The target was a helix-turn-helix (HTH) domain-containing protein from Nocardia, possibly represented here by just one domain. Its site was a largely helical surface with flanking loops, and the binder was a nanobody of 118 residues. All structures and outcomes were derived from computed predictions, not measured.

Target sequence: MALTETKAKVLGALAESERRLTVRELSELTELSERVADQDAAELERSGLAQGNGRGYRITGAGRALASKPVYREYGR

Starting nanobody: QVQLQESGGGLVQAGGSLRLSCAGSGRFSSIIAMAWFRQAPGKEREFVSSIGRYLGRTVYRDSVKGRFTIARDNAANAVYLQMNSLKPEDTAVYYCAARDLFSGVDYWGQGTQVTVSS

Modelled complex:
């Protein structure tokens, strides 16, 4: 994975959410500044992992696939 | 790269309470959730509860809803399970688990025994 730690936090918050998160919400949840959270979300969008629309960001199908490896499926293998 | 250590198990009377703790160490920057599982003798390991790292969304197995409460302390990389109104059927080894955002590797603790006597 080539994502920075701050981008991993932003993607993690988006992956947990069922709804769009504003930059302010991302900042609060990740404890990153709004500037860093916005920059990271925009970079995730350029990579196809998130989608923004002026009201905030949501994870895409590609982003969810990257983030969706289930913690619990591998314990039985 | 993550290590998990459970504590707080023991012997308790039916109707009683216990609080389990799971302390994490190592790199948690890509951990997205922590969870409790349990395994009774002769049974499959089963999901008990989970909590998301960012929004704190919780999930509970139906049989423990209203009796168990999961909590977290992200600064300490810790998760807790408050178990109230314990029943003999809750007897099991309880395991802490952590889900990594990017890898297919689940992290597990060694487990802590909970025994509920009638």
């Amino acid at each position: 994975m080539a994502l920075t730690e701050t981008k991993a936090k932003v993607l993690g918050a988006l992956a947990e959410s069922e709804r769009r998160l504003t930059v302010r919400e991302l900042s609060e949840l990740t404890e990153l500044s709004e500037r860093v959270a916005d920059q990271d979300a925009a970079e995730l969008e350029r990579s196809g992992l998130a989608q923004g629309n002026g009201r905030g960001y949501r994870i895409t199908g590609a982003g969810r696939a990257l983030a969706s490896k289930p913690v619990y499926r591998e314990y039985g293998r | 790269q993550v290590q998990l250590q459970e504590s707080g198990g023991g012997l308790v009377q039916a109707g009683g309470s216990l609080r389990l703790s799971c302390a994490g160490s190592g790199r948690f920057s890509s951990i997205i959730a922590m969870a409790w599982f349990r395994q009774a003798p002769g049974k499959e390991r089963e999901f008990v509860s989970s909590i998301g790292r960012y929004l704190g969304r919780t999930v509970y197995r139906d049989s423990v809803k209203g009796r168990f409460t999961i909590a977290r302390d992200n600064a300490a990389n810790a998760v807790y399970l408050q178990m109230n109104s314990l029943k003999p059927e809750d007897t099991a080894v309880y395991y802490c688990a952590a889900r990594d955002l990017f890898s297919g590797v689940d992290y597990w603790g060694q487990g802590t025994q909970v025994t509920v006597s009638s």

Residues were numbered sequentially along each chain, not by an antibody scheme. At the start, the backbone of the binder's CDR2 loop, from R53 to R57, hydrogen-bonded to target E16, while its Y54 and L55 side chains rested on the neighboring surface. In CDR3, L101 and F102 covered a nonpolar patch around target A8, and R99 reached the backbone of target K69. Framework residues F37 and W108 lay against target Y75.

The first trial made R57S+F102N, and predicted recognition of the target was intact. In CDR2, S57 kept the backbone hydrogen bond to target E16 and added another bond to it. In CDR3, N102 exchanged the phenylalanine's nonpolar contacts with target L3, A8 and L66 for a hydrogen bond to the L3 backbone. Polar gains may have offset the lost packing. The starting design was kept.

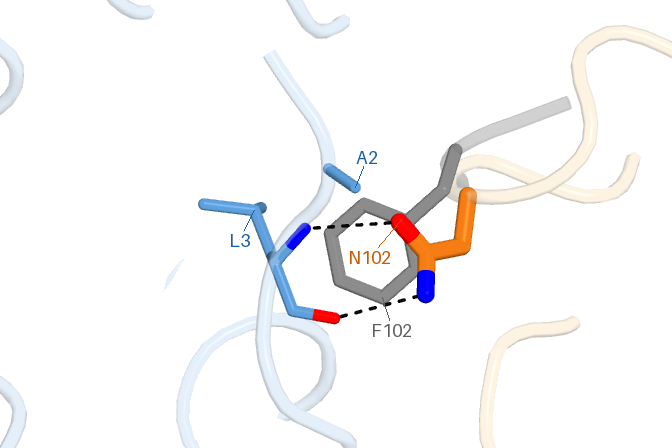
F102N near target A2 and L3, with the old binder laid onto the new pose, the old side chain in gray, the new one in orange and target residues in blue. Here and below, any dashes link polar atoms that lie close in one sampled model; a bond that most other predictions lack is treated as absent in the text.

With Y54Q in CDR2, binding was expected to fall far below that of the best design so far. The tyrosine had lain across target K9, G12, A13 and T30, whereas the glutamine variant could not be placed reliably. Glycine and alanine leave a helix face open to a flat ring, and a flexible polar side chain probably covered it poorly.

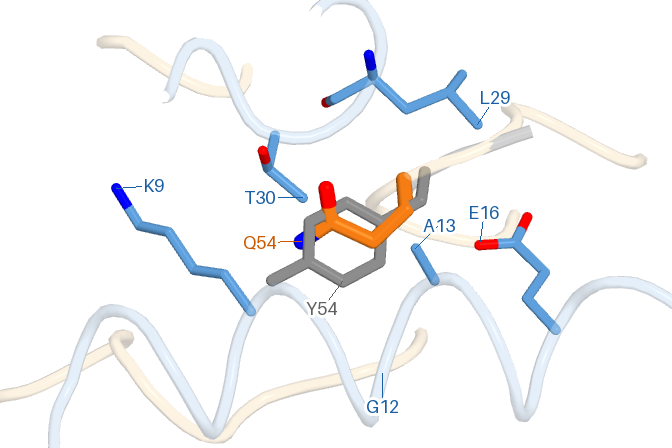
Y54Q with target K9, G12, A13, E16, L29 and T30.

L101I in CDR3 gave a binder likely on par with the best design so far, and was not kept. Isoleucine still touched target L11 and A67 but no longer A8 or G12, and binder R99 lost its bond to the target K69 backbone. Retaining part of the nonpolar contact was apparently enough.

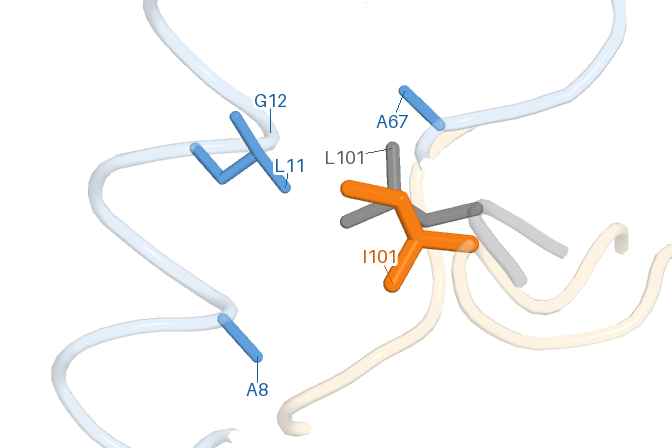
L101I with target A8, L11, G12 and A67.

For Y54R+R57E, the prediction was much worse binding, and no dependable pose emerged. The pair removed the ring from the surface around target G12 and put a negative charge in the CDR2 stretch that held the acidic target E16. Either could have hurt, although Y54Q suggested that losing the ring was sufficient.

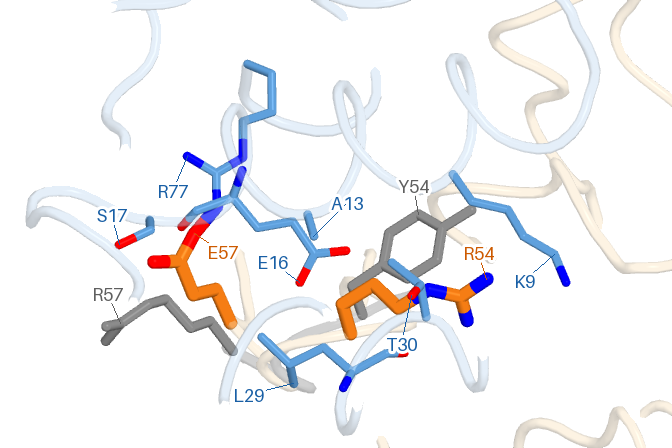
Y54R+R57E with target residues including K9, A13, E16, L29 and R77.

The L55R+A98V variant underperformed the best design so far in predicted binding. In CDR2, R55 kept its hold on target E16 but lost the leucine's contacts with S17 and L29. In CDR3, A98 had only grazed target V71, and V98 found no stable partner. The pose shifted, drawing the binder's framework toward V71 and its L101 away from target L11 and G12. A charge may have suited the nonpolar L29 poorly, but the two changes were not separated.

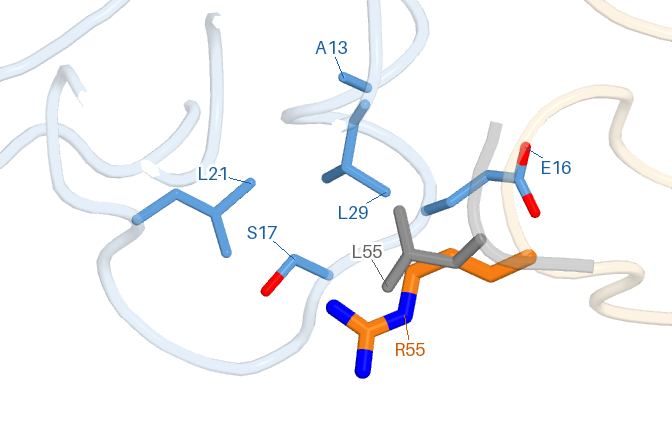
L55R with target A13, E16, S17, L21 and L29.

S103D made for an essentially unchanged binder in the prediction, and was not adopted. Neither serine nor aspartate at this CDR3 position touched the target consistently, so the added charge presumably had little to act on.

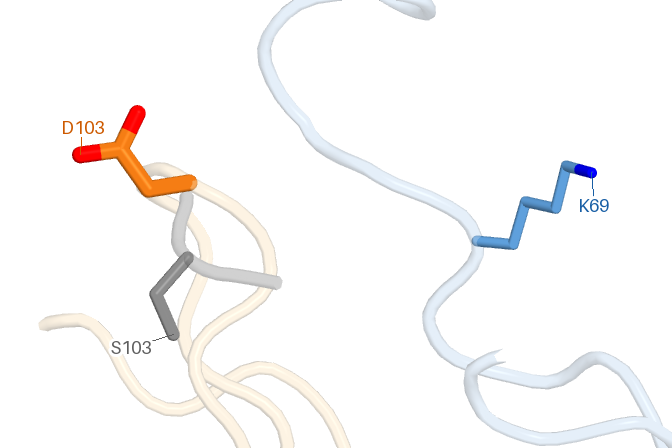
S103D with target K69.

In the L101V+D106N variant, modelled recognition was again about the same. The smaller V101 retained only target A67 from the leucine's patch but formed a backbone-to-backbone hydrogen bond with target S68. Also in CDR3, N106 touched and hydrogen-bonded to target Y72, where aspartate had merely brushed V71 and Y75. Binder R99 lost its bond to target K69. Gains and losses may have balanced, and the starting design remained the reference.

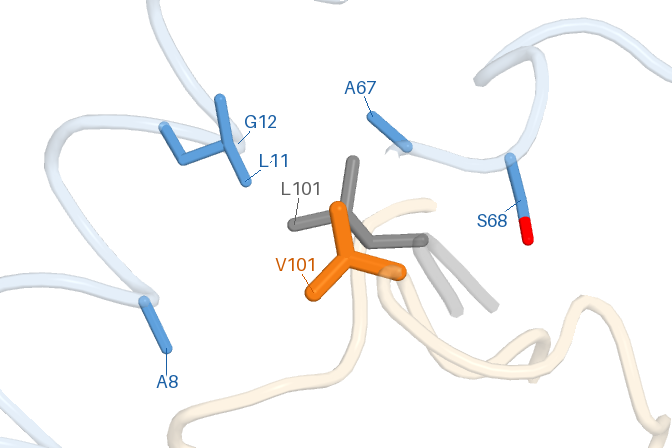
L101V with target A8, L11, G12, A67 and S68.

Once Y54D was introduced, binding was expected to decrease sharply, and the binder had no credible placement. Aspartate might have seemed a partner for target K9, but it is short, costly to bury and would have sat near target E16. Like glutamine, it probably could not replace the ring's broad contact.

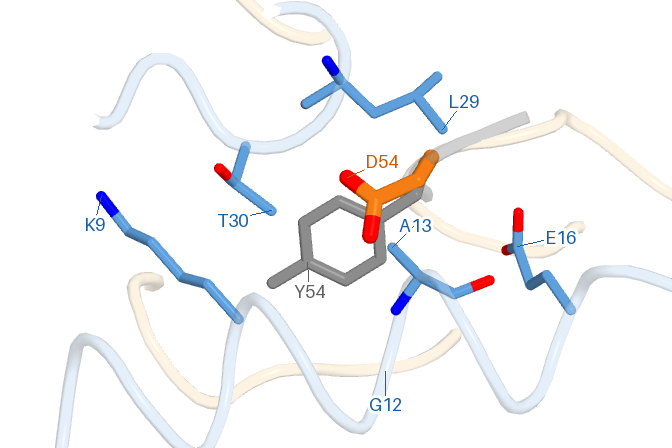
Y54D with target K9, G12, A13, E16, L29 and T30.

Y54F gave what was likely a better binder than the best design so far. Phenylalanine kept the tyrosine's contacts and the backbone bond to target E16, and also reached target L29. Removing the hydroxyl may have let the ring settle more closely against this nonpolar neighbor. Elsewhere, binder F102 came against target T4 and E5, while binder R99 lost its bond to target K69 and binder L101 left target G12. Y54F was carried forward.

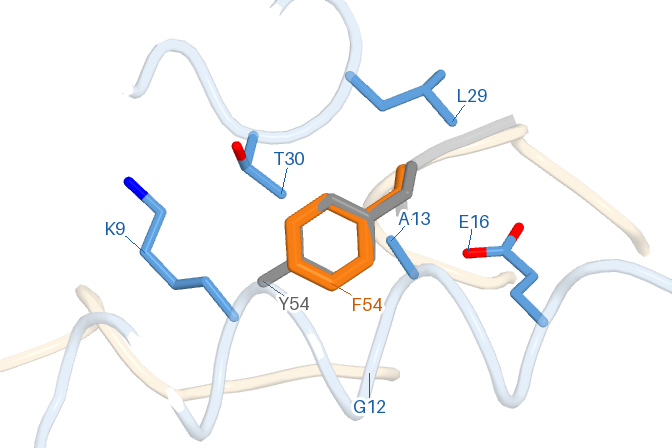
Y54F with target K9, G12, A13, E16, L29 and T30.

For S50I+G52H, both in CDR2, the forecast was much weaker binding. Serine had touched target V71, but isoleucine made no lasting contact, and histidine pressed against target E16 where glycine had hardly reached it. The pose moved, separating binder F54 from target L29 and binder I32 from target G12. Added bulk at either position may have displaced the loop.

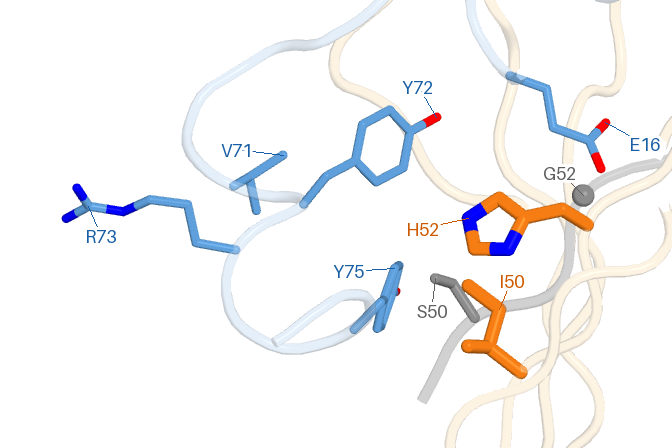
S50I+G52H with target E16, V71, Y72, R73 and Y75.

The L55I+F102V variant outperformed the best design so far in predicted binding. I55 preserved the leucine's contacts with target E16, S17 and L29, and the smaller V102 stayed against target E5 while releasing T4. The gains appeared elsewhere: binder R27 formed a salt bridge with target E5, binder R99 bonded to the target A67 backbone, and binder L101 reached target L3. The loops may have seated better, though neither change could be credited alone. Both were carried forward with Y54F.

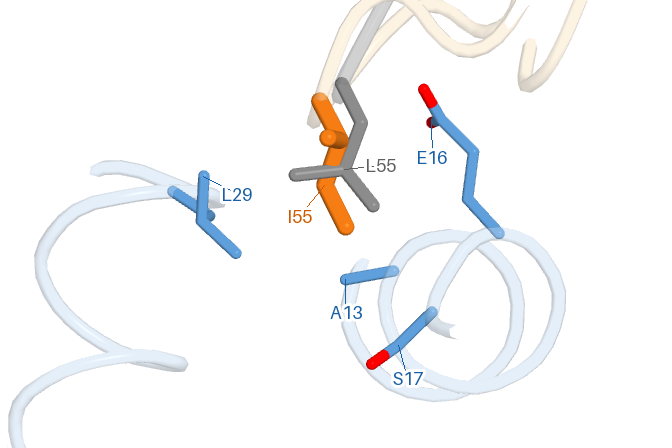
L55I with target A13, E16, S17 and L29.

I32L in CDR1 made for a far worse binder in the prediction. Leucine kept the isoleucine's contact with target G12 and even added A67, but binder F54 lost touch with target L29. Moving the side chain's branch point may have disturbed the fit of the nearby ring, although the contacts alone hardly explained so large a drop.

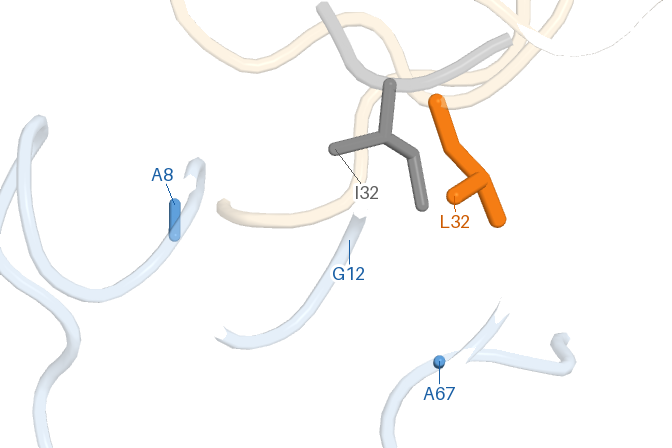
I32L with target A8, G12 and A67.

In the I32A variant, predicted recognition was poorer. Alanine scarcely reached target G12 and E16. Binder L101 also lost target L3 and L11, and binder R99 lost its bond to target A67. Together with I32L, this suggested that isoleucine's particular shape, beyond its nonpolar character, helped to seat the adjacent loops.

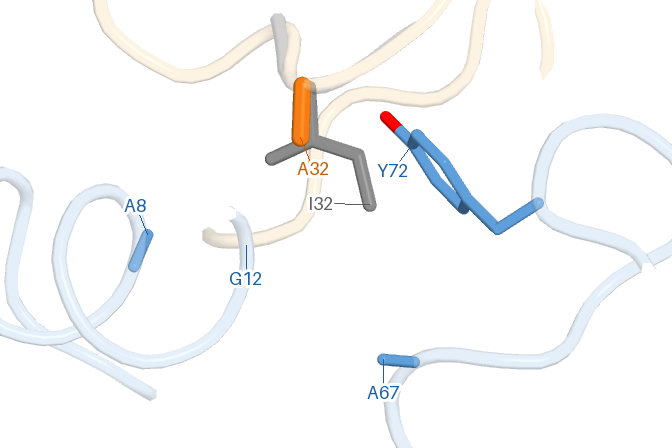
I32A with target A8, G12, A67 and Y72.

With R53P in CDR2, binding was expected to drop far below that of the best design so far. The arginine's backbone had hydrogen-bonded to target E16. Proline has no amide hydrogen to donate and restricts the backbone, which probably explained why that bond vanished. The pose shifted, and the binder also lost its salt bridge to target E5 and its bond to target A67.

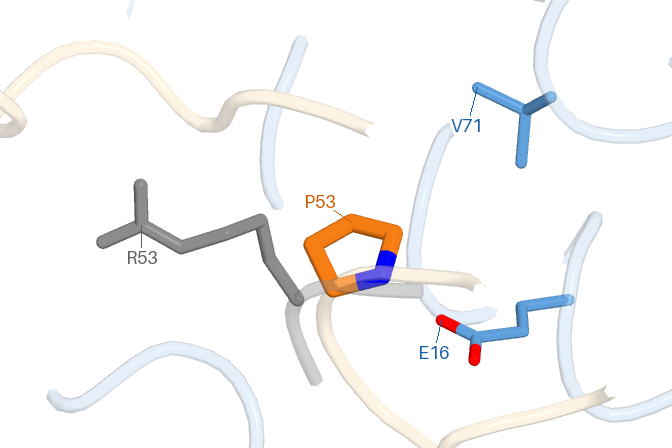
R53P with target E16 and V71.

I32Y+R99Y gave a likely poorer binder than the best design so far. Despite its size, Y32 only skimmed target G12, E16 and A67. Y99 still lay against target K69 and Y72 but lacked the arginine's contact with S68 and its bond to the A67 backbone. Either change could have been responsible, and the result was consistent with position 32 needing a particular shape.

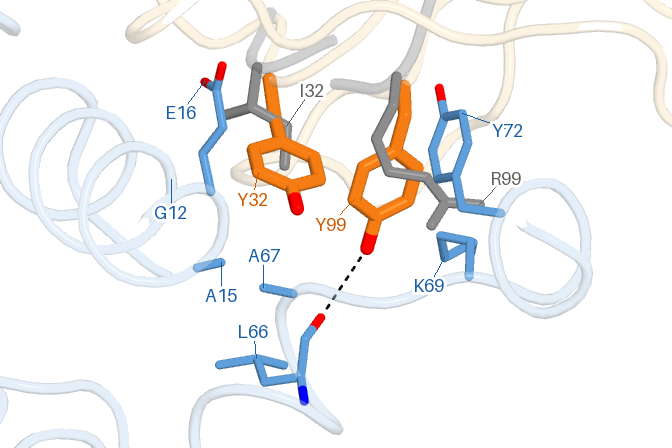
I32Y+R99Y with target residues including G12, E16, A67, K69 and Y72.

For S29Q in CDR1, the prediction was no real change, and serine was retained. Its hydrogen bond to target E5 gave way to simple contact by glutamine, while binder D106 came against target P70 and V71. That bond appeared dispensable, perhaps because binder R27 also engaged E5.

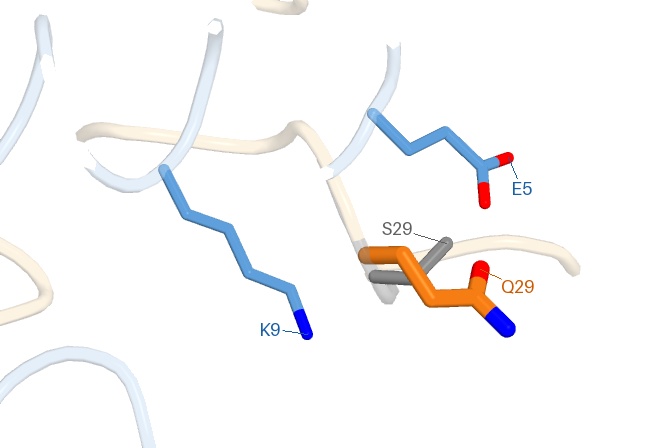
S29Q with target E5 and K9.

The G52S+I55T variant greatly underperformed the best design so far in predicted binding, and yielded no trustworthy pose. Serine added a side chain close to target E16, while threonine put a smaller, more polar group where isoleucine had met target S17 and L29. Crowding, lost nonpolar contact or both may have unsettled CDR2.

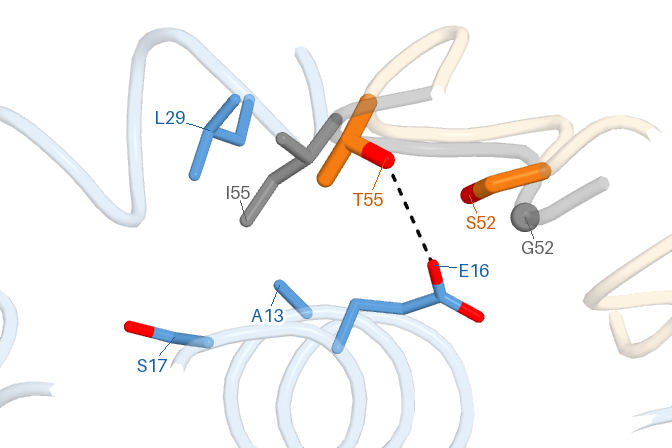
G52S+I55T with target A13, E16, S17 and L29.

L101A made for a worse binder in the prediction. Leucine had spanned target L3, A8, L11 and A67, whereas alanine reached only A8. Since isoleucine and, alongside D106N, valine had been tolerated in the starting design, this patch seemed to accept several branched side chains but to need more than a methyl group.

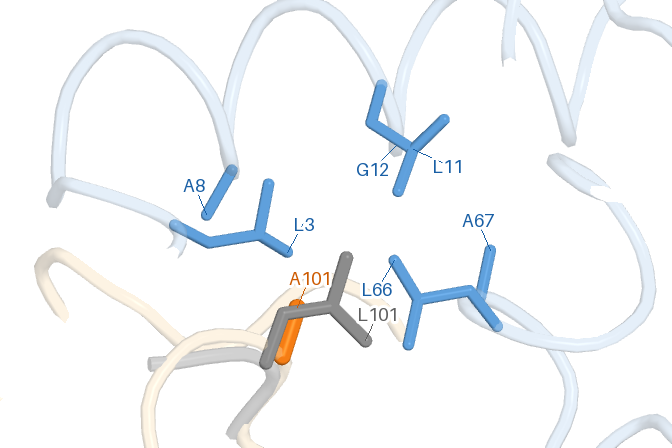
L101A with target L3, A8, L11, G12, L66 and A67.

The best design overall was Y54F+L55I+F102V. It was predicted to bind far better than the starting nanobody, with a confidently modelled interface.

Final nanobody: QVQLQESGGGLVQAGGSLRLSCAGSGRFSSIIAMAWFRQAPGKEREFVSSIGRFIGRTVYRDSVKGRFTIARDNAANAVYLQMNSLKPEDTAVYYCAARDLVSGVDYWGQGTQVTVSS

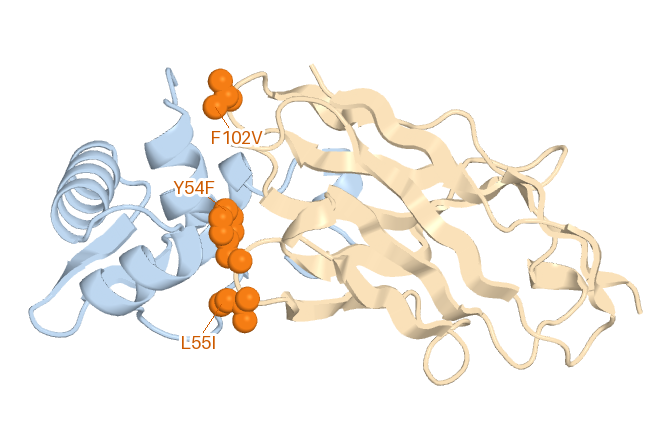
The whole final complex, with the target in pale blue, the binder in pale orange and the side chains that differ from the start as orange spheres.

Taken together, the predictions favored a CDR2 backbone that hydrogen-bonded to target E16 from binder positions 53 to 57, with an aromatic ring at 54 lying across target K9, G12, A13, L29 and T30. Phenylalanine served best there. Beside it, they favored isoleucine or leucine at 55 against target S17 and L29, isoleucine specifically at 32 against target G12, and a branched nonpolar side chain at 101 for the patch around target L11 and A67. The best design also used binder R27 to pair with target E5 and binder R99 to reach the target A67 backbone, though neither was tested alone. Binder positions 29, 102 and 103 appeared more permissive.

The predictions disfavored polar or charged replacements for the ring at 54, proline at 53, a different shape at 32 and alanine at 101. Side chains at 52 and polar residues at 55 also fared badly, although they were only tried alongside other changes.